Interviewer: The target is the bacterial cold shock-like protein CspD: MEIGIVKWFNNAKGFGFISAEGVDADIFAHYSVIEMDGYRSLKAGQKVQFEVLHSDKGSHATKIIPIADTQE

The starting binder is a nanobody, numbered sequentially along its chain: QVQLQESGGGLVQAGGSLRLSCAASGSLSSFYINGWYRQAPGKEREFVAAILNSGTTFYRDSVKGRFTISRDNAKNTVYLQMNSLKPEDTAVYYCAAFRLRRGSESDYWGQGTQVTVSS

Modelled complex:
């Protein structure tokens, strides 16, 4: 499981991208793989734990766990 | 510019099936994600299903196991197979194509096709 920062997330479309250290390309993040209570969404700048699947056509998260607010 | 045209909507009894088609005027392979969204009267448009260039699929929880998204690159068409339809599936269904490699908002939407599920 890796750690990353949400680059952007569009609530109306239900997806966005995560940036992670050591990964050149952004990682596609769909709301359906977010593990949280209530409405599943992310915010720009939010820290997350995630599992990723890399392919020659791009990378996407298979699991996303929001990390508790750091107040930063 | 890409144009998307949905077809296959209509009236069907609960428990029935429909297959929606989304024909593109341009190459769908240039888009990272293709999706289906729906909007019922008085409600916000909601996600239904998506397919990535890799073939990976995502579904709204309420349709998982009943709906299947697929893509035929040779026909430049995206499909949504809808089985075990329920009255709550009644909505206008929109297909969409998104380019995400540049982080740009090159979004394309179809005009929509009505699906009505009667009990």
């Amino acid at each position: 499981m890796e750690i990353g920062i949400v680059k952007w997330f569009n609530n109306a479309k239900g997806f966005g991208f995560i940036s992670a250290e050591g990964v050149d390309a952004d990682i596609f993040a769909h709301y359906s793989v977010i593990e949280m209570d209530g409405y599943r969404s992310l915010k720009a700048g939010q820290k997350v734990q995630f599992e990723v699947l890399h392919s020659d056509k791009g990378s996407h998260a298979t699991k996303i766990i929001p990390i508790a607010d750091t107040q930063e | 510019q890409v144009q998307l045209q949905e077809s296959g909507g209509g009236l069907v009894q609960a428990g029935g099936s429909l297959r929606l088609s989304c024909a593109a005027s341009g190459s769908l392979s240039s888009f990272y994600i293709n999706g289906w969204y729906r909007q019922a009267p008085g409600k916000e448009r909601e996600f239904v299903a998506a397919i990535l260039n890799s073939g990976t699929t995502f579904y709204r929880d309420s349709v998982k196991g009943r709906f299947t998204i697929s893509r035929d690159n040779a026909k430049n068409t995206v499909y949504l197979q809808m089985n075990s339809l329920k009255p709550e599936d009644t909505a206008v269904y929109y297909c969409a194509a998104f380019r995400l490699r540049r982080g740009s908002e090159s979004d394309y939407w179809g005009q929509g096709t009505q699906v009505t599920v009667s009990s």

Designer: All structures and binding changes here are computed, and none has been checked by experiment.

Interviewer: What does tryptophan in place of Ile33 do in the binder's CDR1?

Designer: Ile33 rests against the target's Phe15 and Phe28. Computed binding goes down, so the starting design remains the parent. Tryptophan keeps only Phe28, although binder Asn53 now meets target Lys57. The large ring probably fits this spot poorly.

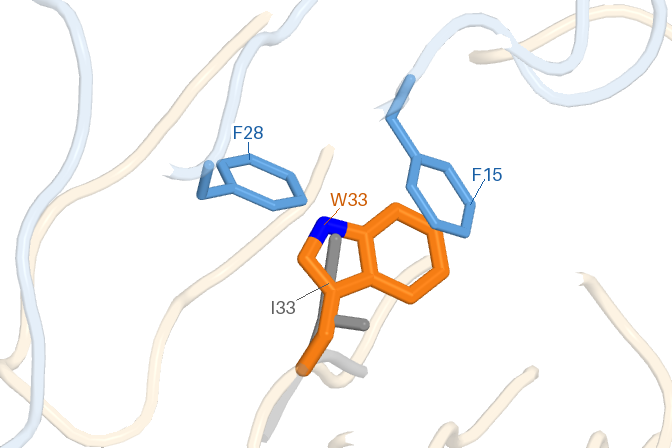
Tryptophan (orange) in place of Ile33 (gray), with target Phe15 and Phe28 in blue. In every panel, a dashed line is a polar contact in that particular model; the description keeps to bonds found in a majority of the models.

Interviewer: And leucine in place of Glu105, in CDR3?

Designer: The glutamate has no lasting contact with CspD. Computed binding goes up, and this mutant becomes the parent. Leucine settles against target Trp8, Lys13 and Phe15, plausibly burying nonpolar surface that a carboxylate suits poorly. Binder Tyr32 also reaches target Phe17, and binder Asp107 adds packing against Lys13.

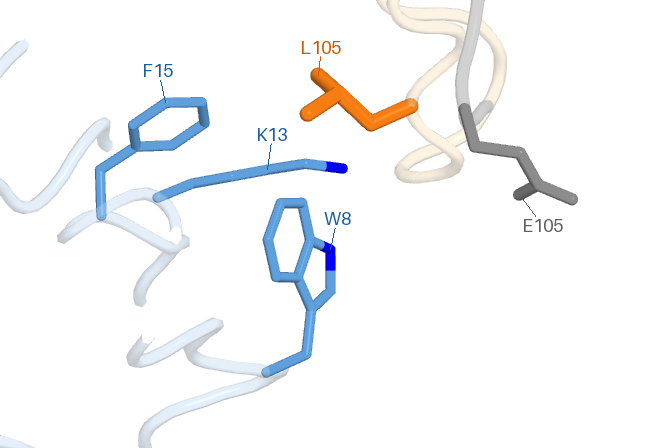
Leucine in place of Glu105, with target Trp8, Lys13 and Phe15.

Interviewer: What about phenylalanine in place of Leu52, together with leucine in place of Phe98?

Designer: Leu52 in CDR2 touches target Phe28 and His60, while Phe98 in CDR3 touches target Lys13 and Phe15. Computed binding goes down sharply, and the parent stays. The mutant has no reliable modelled position on CspD, so contacts cannot explain the drop or assign it to either substitution.

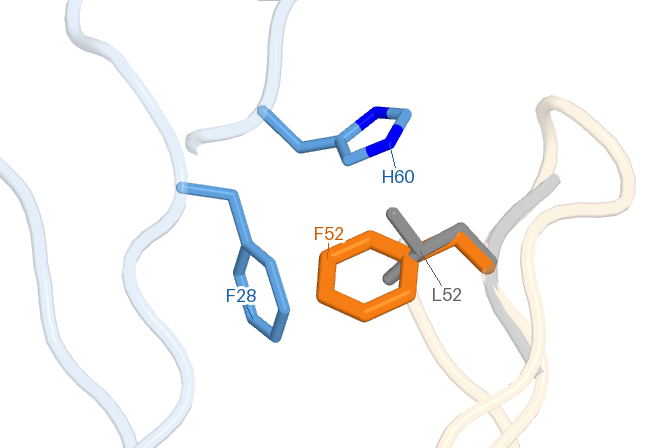
Phenylalanine in place of Leu52, overlaid on the parent's pose, with target Phe28 and His60.

Interviewer: Suppose the binder has serine in place of Asn53 and tyrosine in place of Leu100?

Designer: Asn53 in CDR2 grazes target Lys57, and Leu100 in CDR3 lies against target Phe17. The pair sends computed binding up, and both are carried forward. Serine hydrogen-bonds to the Lys57 backbone. Tyrosine covers target Trp8, Phe17 and Asp26 and hydrogen-bonds to that aspartate, while binder Tyr32 gains target Gly58. A ring tipped with a hydroxyl seems suited to an aromatic patch with an acidic edge, though either substitution could supply the gain.

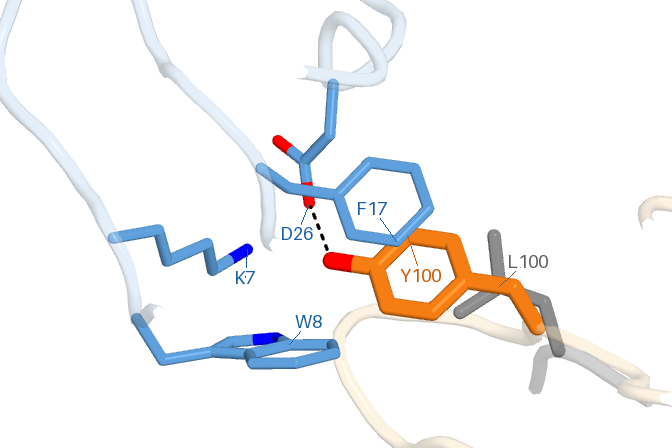
Tyrosine in place of Leu100, with target Lys7, Trp8, Phe17 and Asp26.

Interviewer: How does tyrosine in place of Phe58 fare alongside glutamate in place of Leu105?

Designer: Phe58 in CDR2 contacts target Phe28, His30 and His60, and Leu105 covers target Trp8, Lys13 and Phe15. Computed binding goes far down, so neither is kept. Tyrosine loses His60, and glutamate only brushes Trp8. Binder Gly103 loses its backbone hydrogen bond to Trp8, and binder Asp107 its packing against Lys13. Both patches appear to loosen, but this mutant cannot separate their effects.

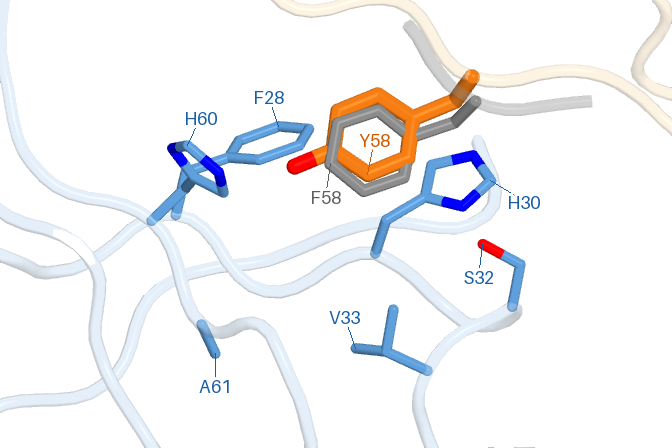
Tyrosine in place of Phe58, with target residues including Phe28, His30 and His60.

Interviewer: What happens with asparagine in place of Tyr32, in CDR1?

Designer: Tyr32 touches target Phe17, Phe28 and Gly58 and hydrogen-bonds to the backbone of target Ser59. Computed binding goes up, making this the new parent. Asparagine holds no steady contact, and binder Gly103 loses its bond to target Trp8, but binder Ile33 now reaches Phe17. The contacts do not readily explain the gain; perhaps removing the ring lets its neighbor sit better.

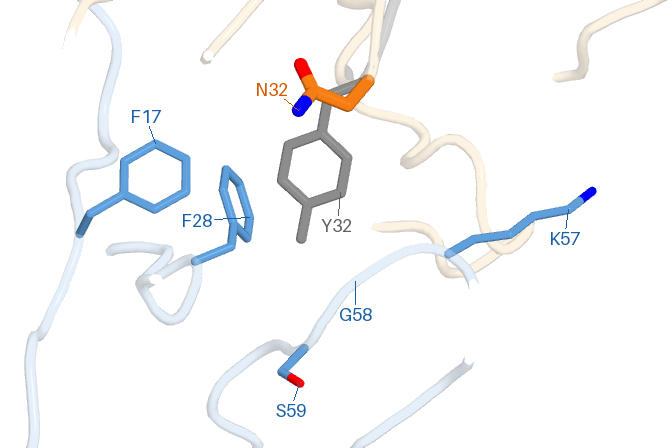
Asparagine in place of Tyr32, with target Phe17, Phe28, Lys57, Gly58 and Ser59.

Interviewer: And glutamate in place of Leu105 by itself?

Designer: Leucine spans target Trp8, Lys13 and Phe15. Without it, computed binding goes down, so it stays. Glutamate merely skims Trp8. Binder Tyr100 trades target Asp26 for Lys13 and Phe15, and binder Ile33 loses target Phe17. Despite the nearby lysine, this patch seems to prefer a hydrocarbon to a negative charge.

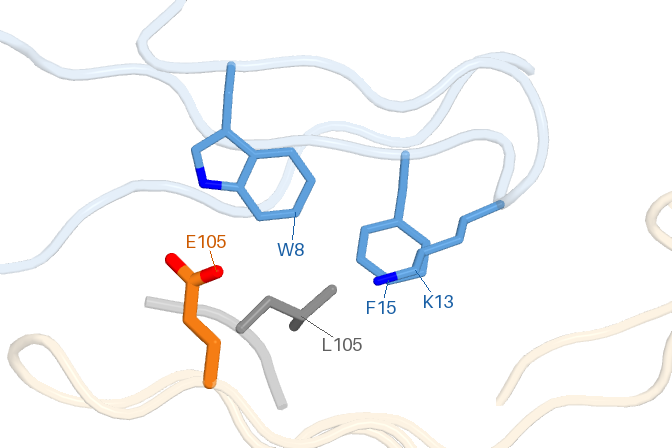
Glutamate in place of Leu105, with target Trp8, Lys13 and Phe15.

Interviewer: What comes of leucine in place of Phe58?

Designer: The ring lies against target Phe28, His30 and His60. Computed binding goes down steeply, and the parent is retained. Leucine holds only His30. Binder Thr56 gains a hydrogen bond to His60, while binder Ile33 loses target Phe17. Being hydrophobic is apparently insufficient here, since bridging these target rings probably takes a broad, flat side chain.

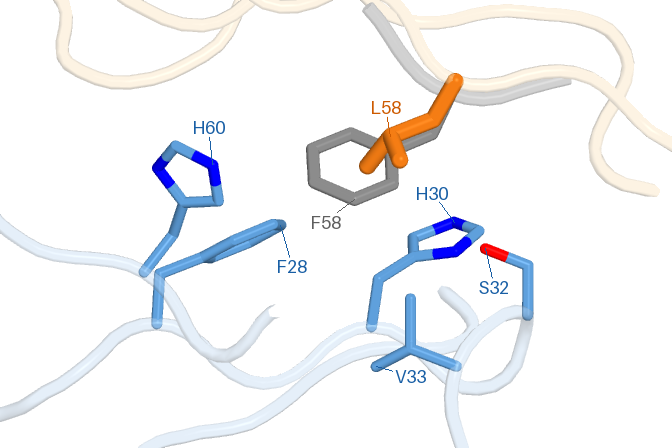
Leucine in place of Phe58, with target residues including Phe28, His30 and His60.

Interviewer: How about methionine in place of Ile33, plus leucine in place of Phe98?

Designer: Ile33 contacts target Phe15, Phe17 and Phe28, and Phe98 contacts target Lys13 and Phe15. This takes computed binding a long way down, and both are discarded. Methionine keeps just Phe28, and leucine just Phe15. Binder Phe58 loses target Phe28 and His60, and binder Tyr100 loses target Trp8, although binder Thr56 hydrogen-bonds to His60. Packing seems to slip across the aromatic face, with neither substitution singled out.

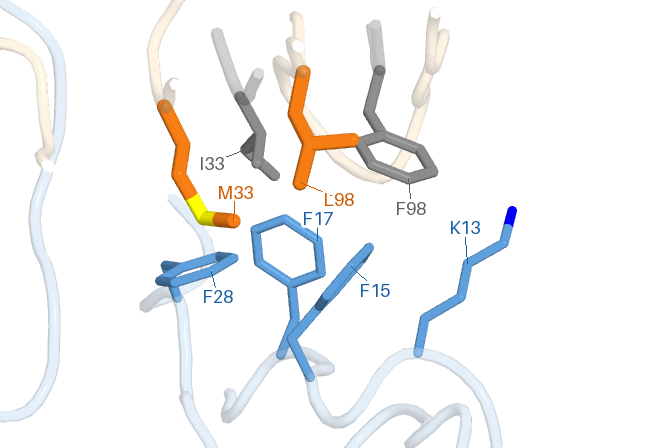
Methionine in place of Ile33 and leucine in place of Phe98, with target Lys13, Phe15, Phe17 and Phe28.

Interviewer: What about phenylalanine in place of Ile33?

Designer: Isoleucine sits on target Phe15, Phe17 and Phe28. Computed binding goes down, leaving the parent as it is. The ring keeps those partners, but binder Ser53 loses its bond to target Lys57, and binder Asp107 its packing on target Lys13. The extra bulk may disturb the fit elsewhere.

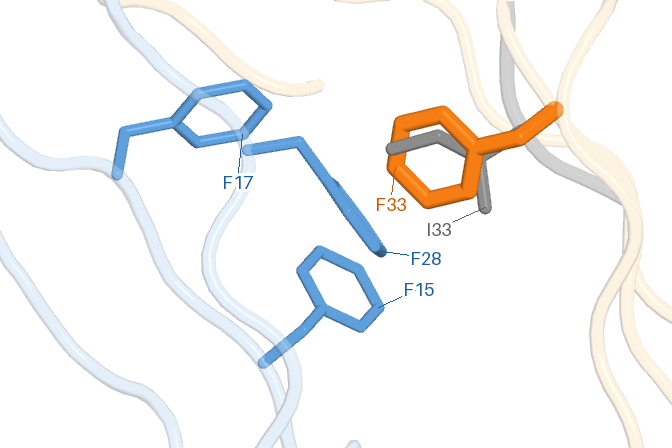
Phenylalanine in place of Ile33, with target Phe15, Phe17 and Phe28.

Interviewer: And proline in place of Ile33, combined with tyrosine in place of Phe58?

Designer: Ile33 touches those same phenylalanines, and Phe58 touches target Phe28, His30 and His60. Computed binding is about level, so the parent stands. Proline retains target Phe15 and Phe28, tyrosine retains Phe28 and His30, and binder Ser53 swaps its hydrogen bond to target Lys57 for packing. A compact residue and an aromatic one may preserve enough of the shape, though their effects could offset each other.

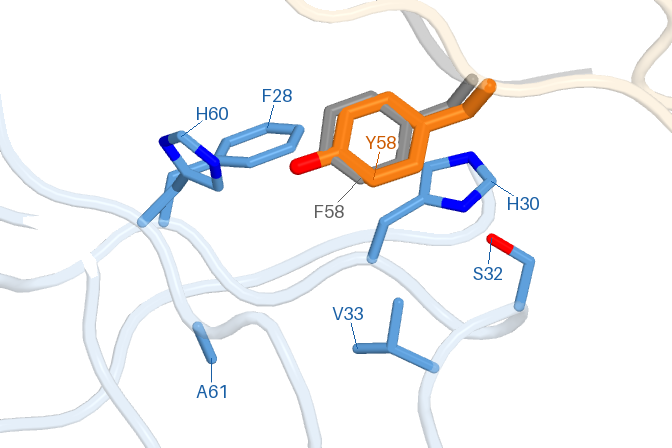
Tyrosine in place of Phe58, with target residues including Phe28, His30 and His60.

Interviewer: What does isoleucine in place of Ser53 do?

Designer: Serine hydrogen-bonds to the backbone of target Lys57. Computed binding hardly moves, and serine stays. Isoleucine has no hydroxyl and only grazes Lys57. That suggests the bond contributes little, and that binder Tyr100 may account for more of their earlier joint gain.

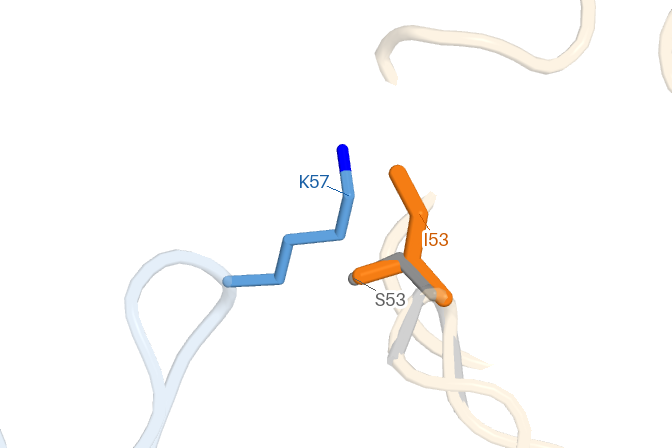
Isoleucine in place of Ser53, with target Lys57.

Interviewer: How does valine in place of Leu105 compare?

Designer: Leucine reaches target Trp8, Lys13 and Phe15. With valine, computed binding goes down, and the mutant is set aside. Valine touches only Trp8. Binder Gly103 regains its backbone bond to Trp8, but binder Ile33 loses target Phe17. The shorter side chain probably cannot span the patch.

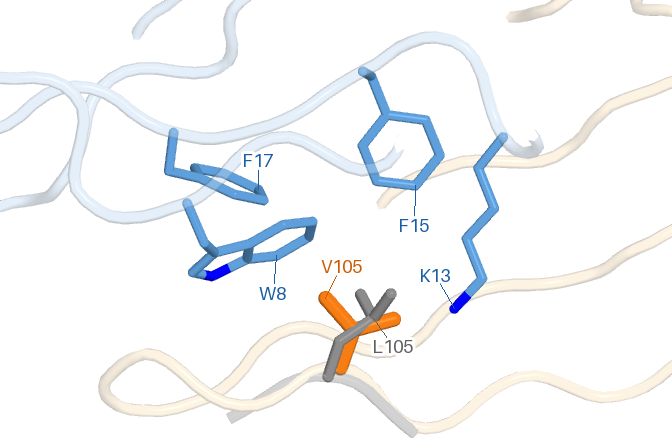
Valine in place of Leu105, with target Trp8, Lys13, Phe15 and Phe17.

Interviewer: And tryptophan in place of Leu52?

Designer: Leu52 leans on target Phe28 and His60. Computed binding is essentially unchanged, so leucine remains. Tryptophan keeps both and adds target Phe17, Gly58 and Ser59. Binder Thr56 hydrogen-bonds to His60, while binder Ile33 loses Phe17. The larger ring may partly take over surface that was already covered.

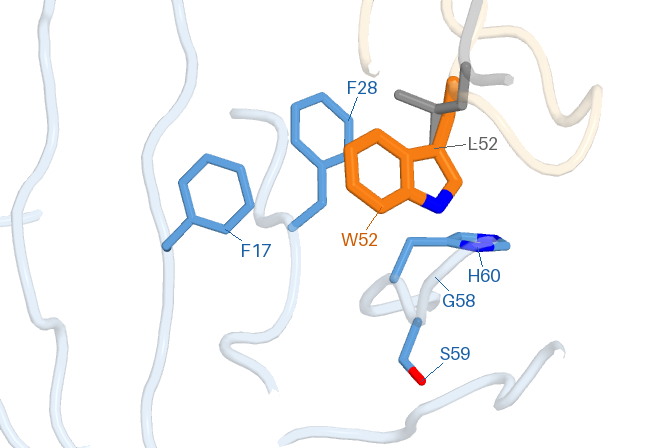
Tryptophan in place of Leu52, with target Phe17, Phe28, Gly58, Ser59 and His60.

Interviewer: What follows from valine in place of Tyr100?

Designer: Tyrosine covers target Trp8, Phe17 and Asp26, with a hydrogen bond to Asp26. Computed binding goes down heavily, and the parent keeps tyrosine. Valine reaches only Phe17, which binder Ile33 no longer touches. Losing both the ring's reach and its hydroxyl is the likely cost.

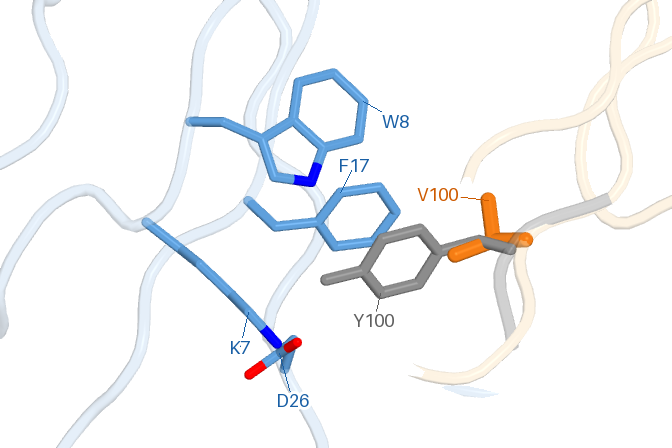
Valine in place of Tyr100, with target Lys7, Trp8, Phe17 and Asp26.

Interviewer: What about valine in place of Thr56, with glutamate in place of Leu105?

Designer: Thr56 in CDR2 touches target His60, and Leu105 covers target Trp8, Lys13 and Phe15. Computed binding goes down, and neither is adopted. Valine keeps His60, but glutamate scarcely meets Trp8, and binder Asp107 loses its packing against Lys13. Glutamate alone gives a similar decline, so it probably explains this one.

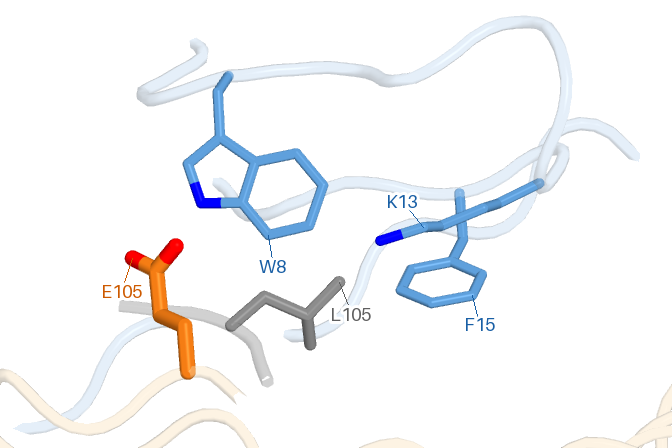
Glutamate in place of Leu105, with target Trp8, Lys13 and Phe15.

Interviewer: And glutamate in place of Asp107, in CDR3?

Designer: Aspartate lies against target Lys13 and forms a salt bridge with it. Computed binding holds roughly steady, and the parent stays. Glutamate keeps the salt bridge without the packing, suggesting that either acid can serve.

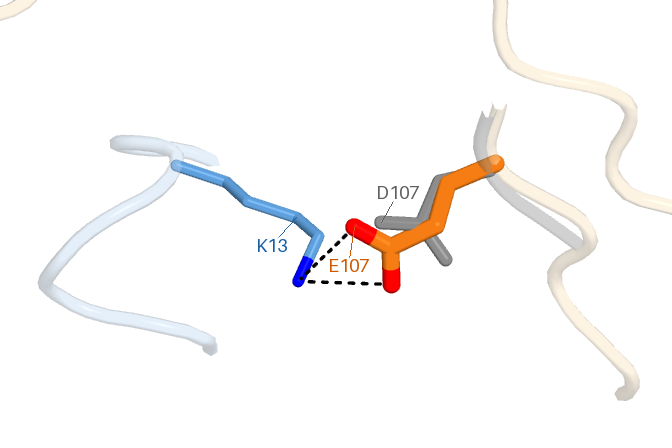
Glutamate in place of Asp107, with target Lys13.

Interviewer: Which design comes out best overall?

Designer: The one with asparagine in place of Tyr32, serine in place of Asn53, tyrosine in place of Leu100 and leucine in place of Glu105. Its computed binding is far above the start's, and its interface is predicted with confidence: QVQLQESGGGLVQAGGSLRLSCAASGSLSSFNINGWYRQAPGKEREFVAAILSSGTTFYRDSVKGRFTISRDNAKNTVYLQMNSLKPEDTAVYYCAAFRYRRGSLSDYWGQGTQVTVSS

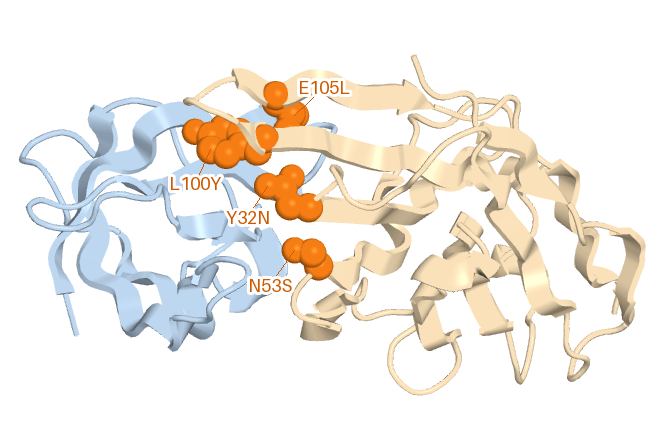
The whole final complex, with CspD pale blue, the binder pale orange and the substituted side chains as orange spheres.

Interviewer: What does this target want from a binder?

Designer: The predictions favor well-fitted cover for its aromatic face. On the binder, that means leucine at 105 across target Trp8, Lys13 and Phe15, and tyrosine at 100 linking target Trp8, Phe17 and Asp26. It also means an aromatic ring at 58 against target Phe28 and His30, and a compact hydrophobic residue at 33, with asparagine preferred to tyrosine at 32. Binder Phe98 looks worth keeping, though it changes only alongside other substitutions.

In the model, binder framework residues Tyr37, Phe47 and Asp61 also meet the target, at Lys13, at His30 and Tyr31, and at Arg40 respectively, but their importance is untested. The binder tolerates tryptophan at 52, isoleucine at 53 and glutamate at 107. The predictions argue against bulky rings at 33, leucine at 58, valine at 100 or 105, and glutamate at 105.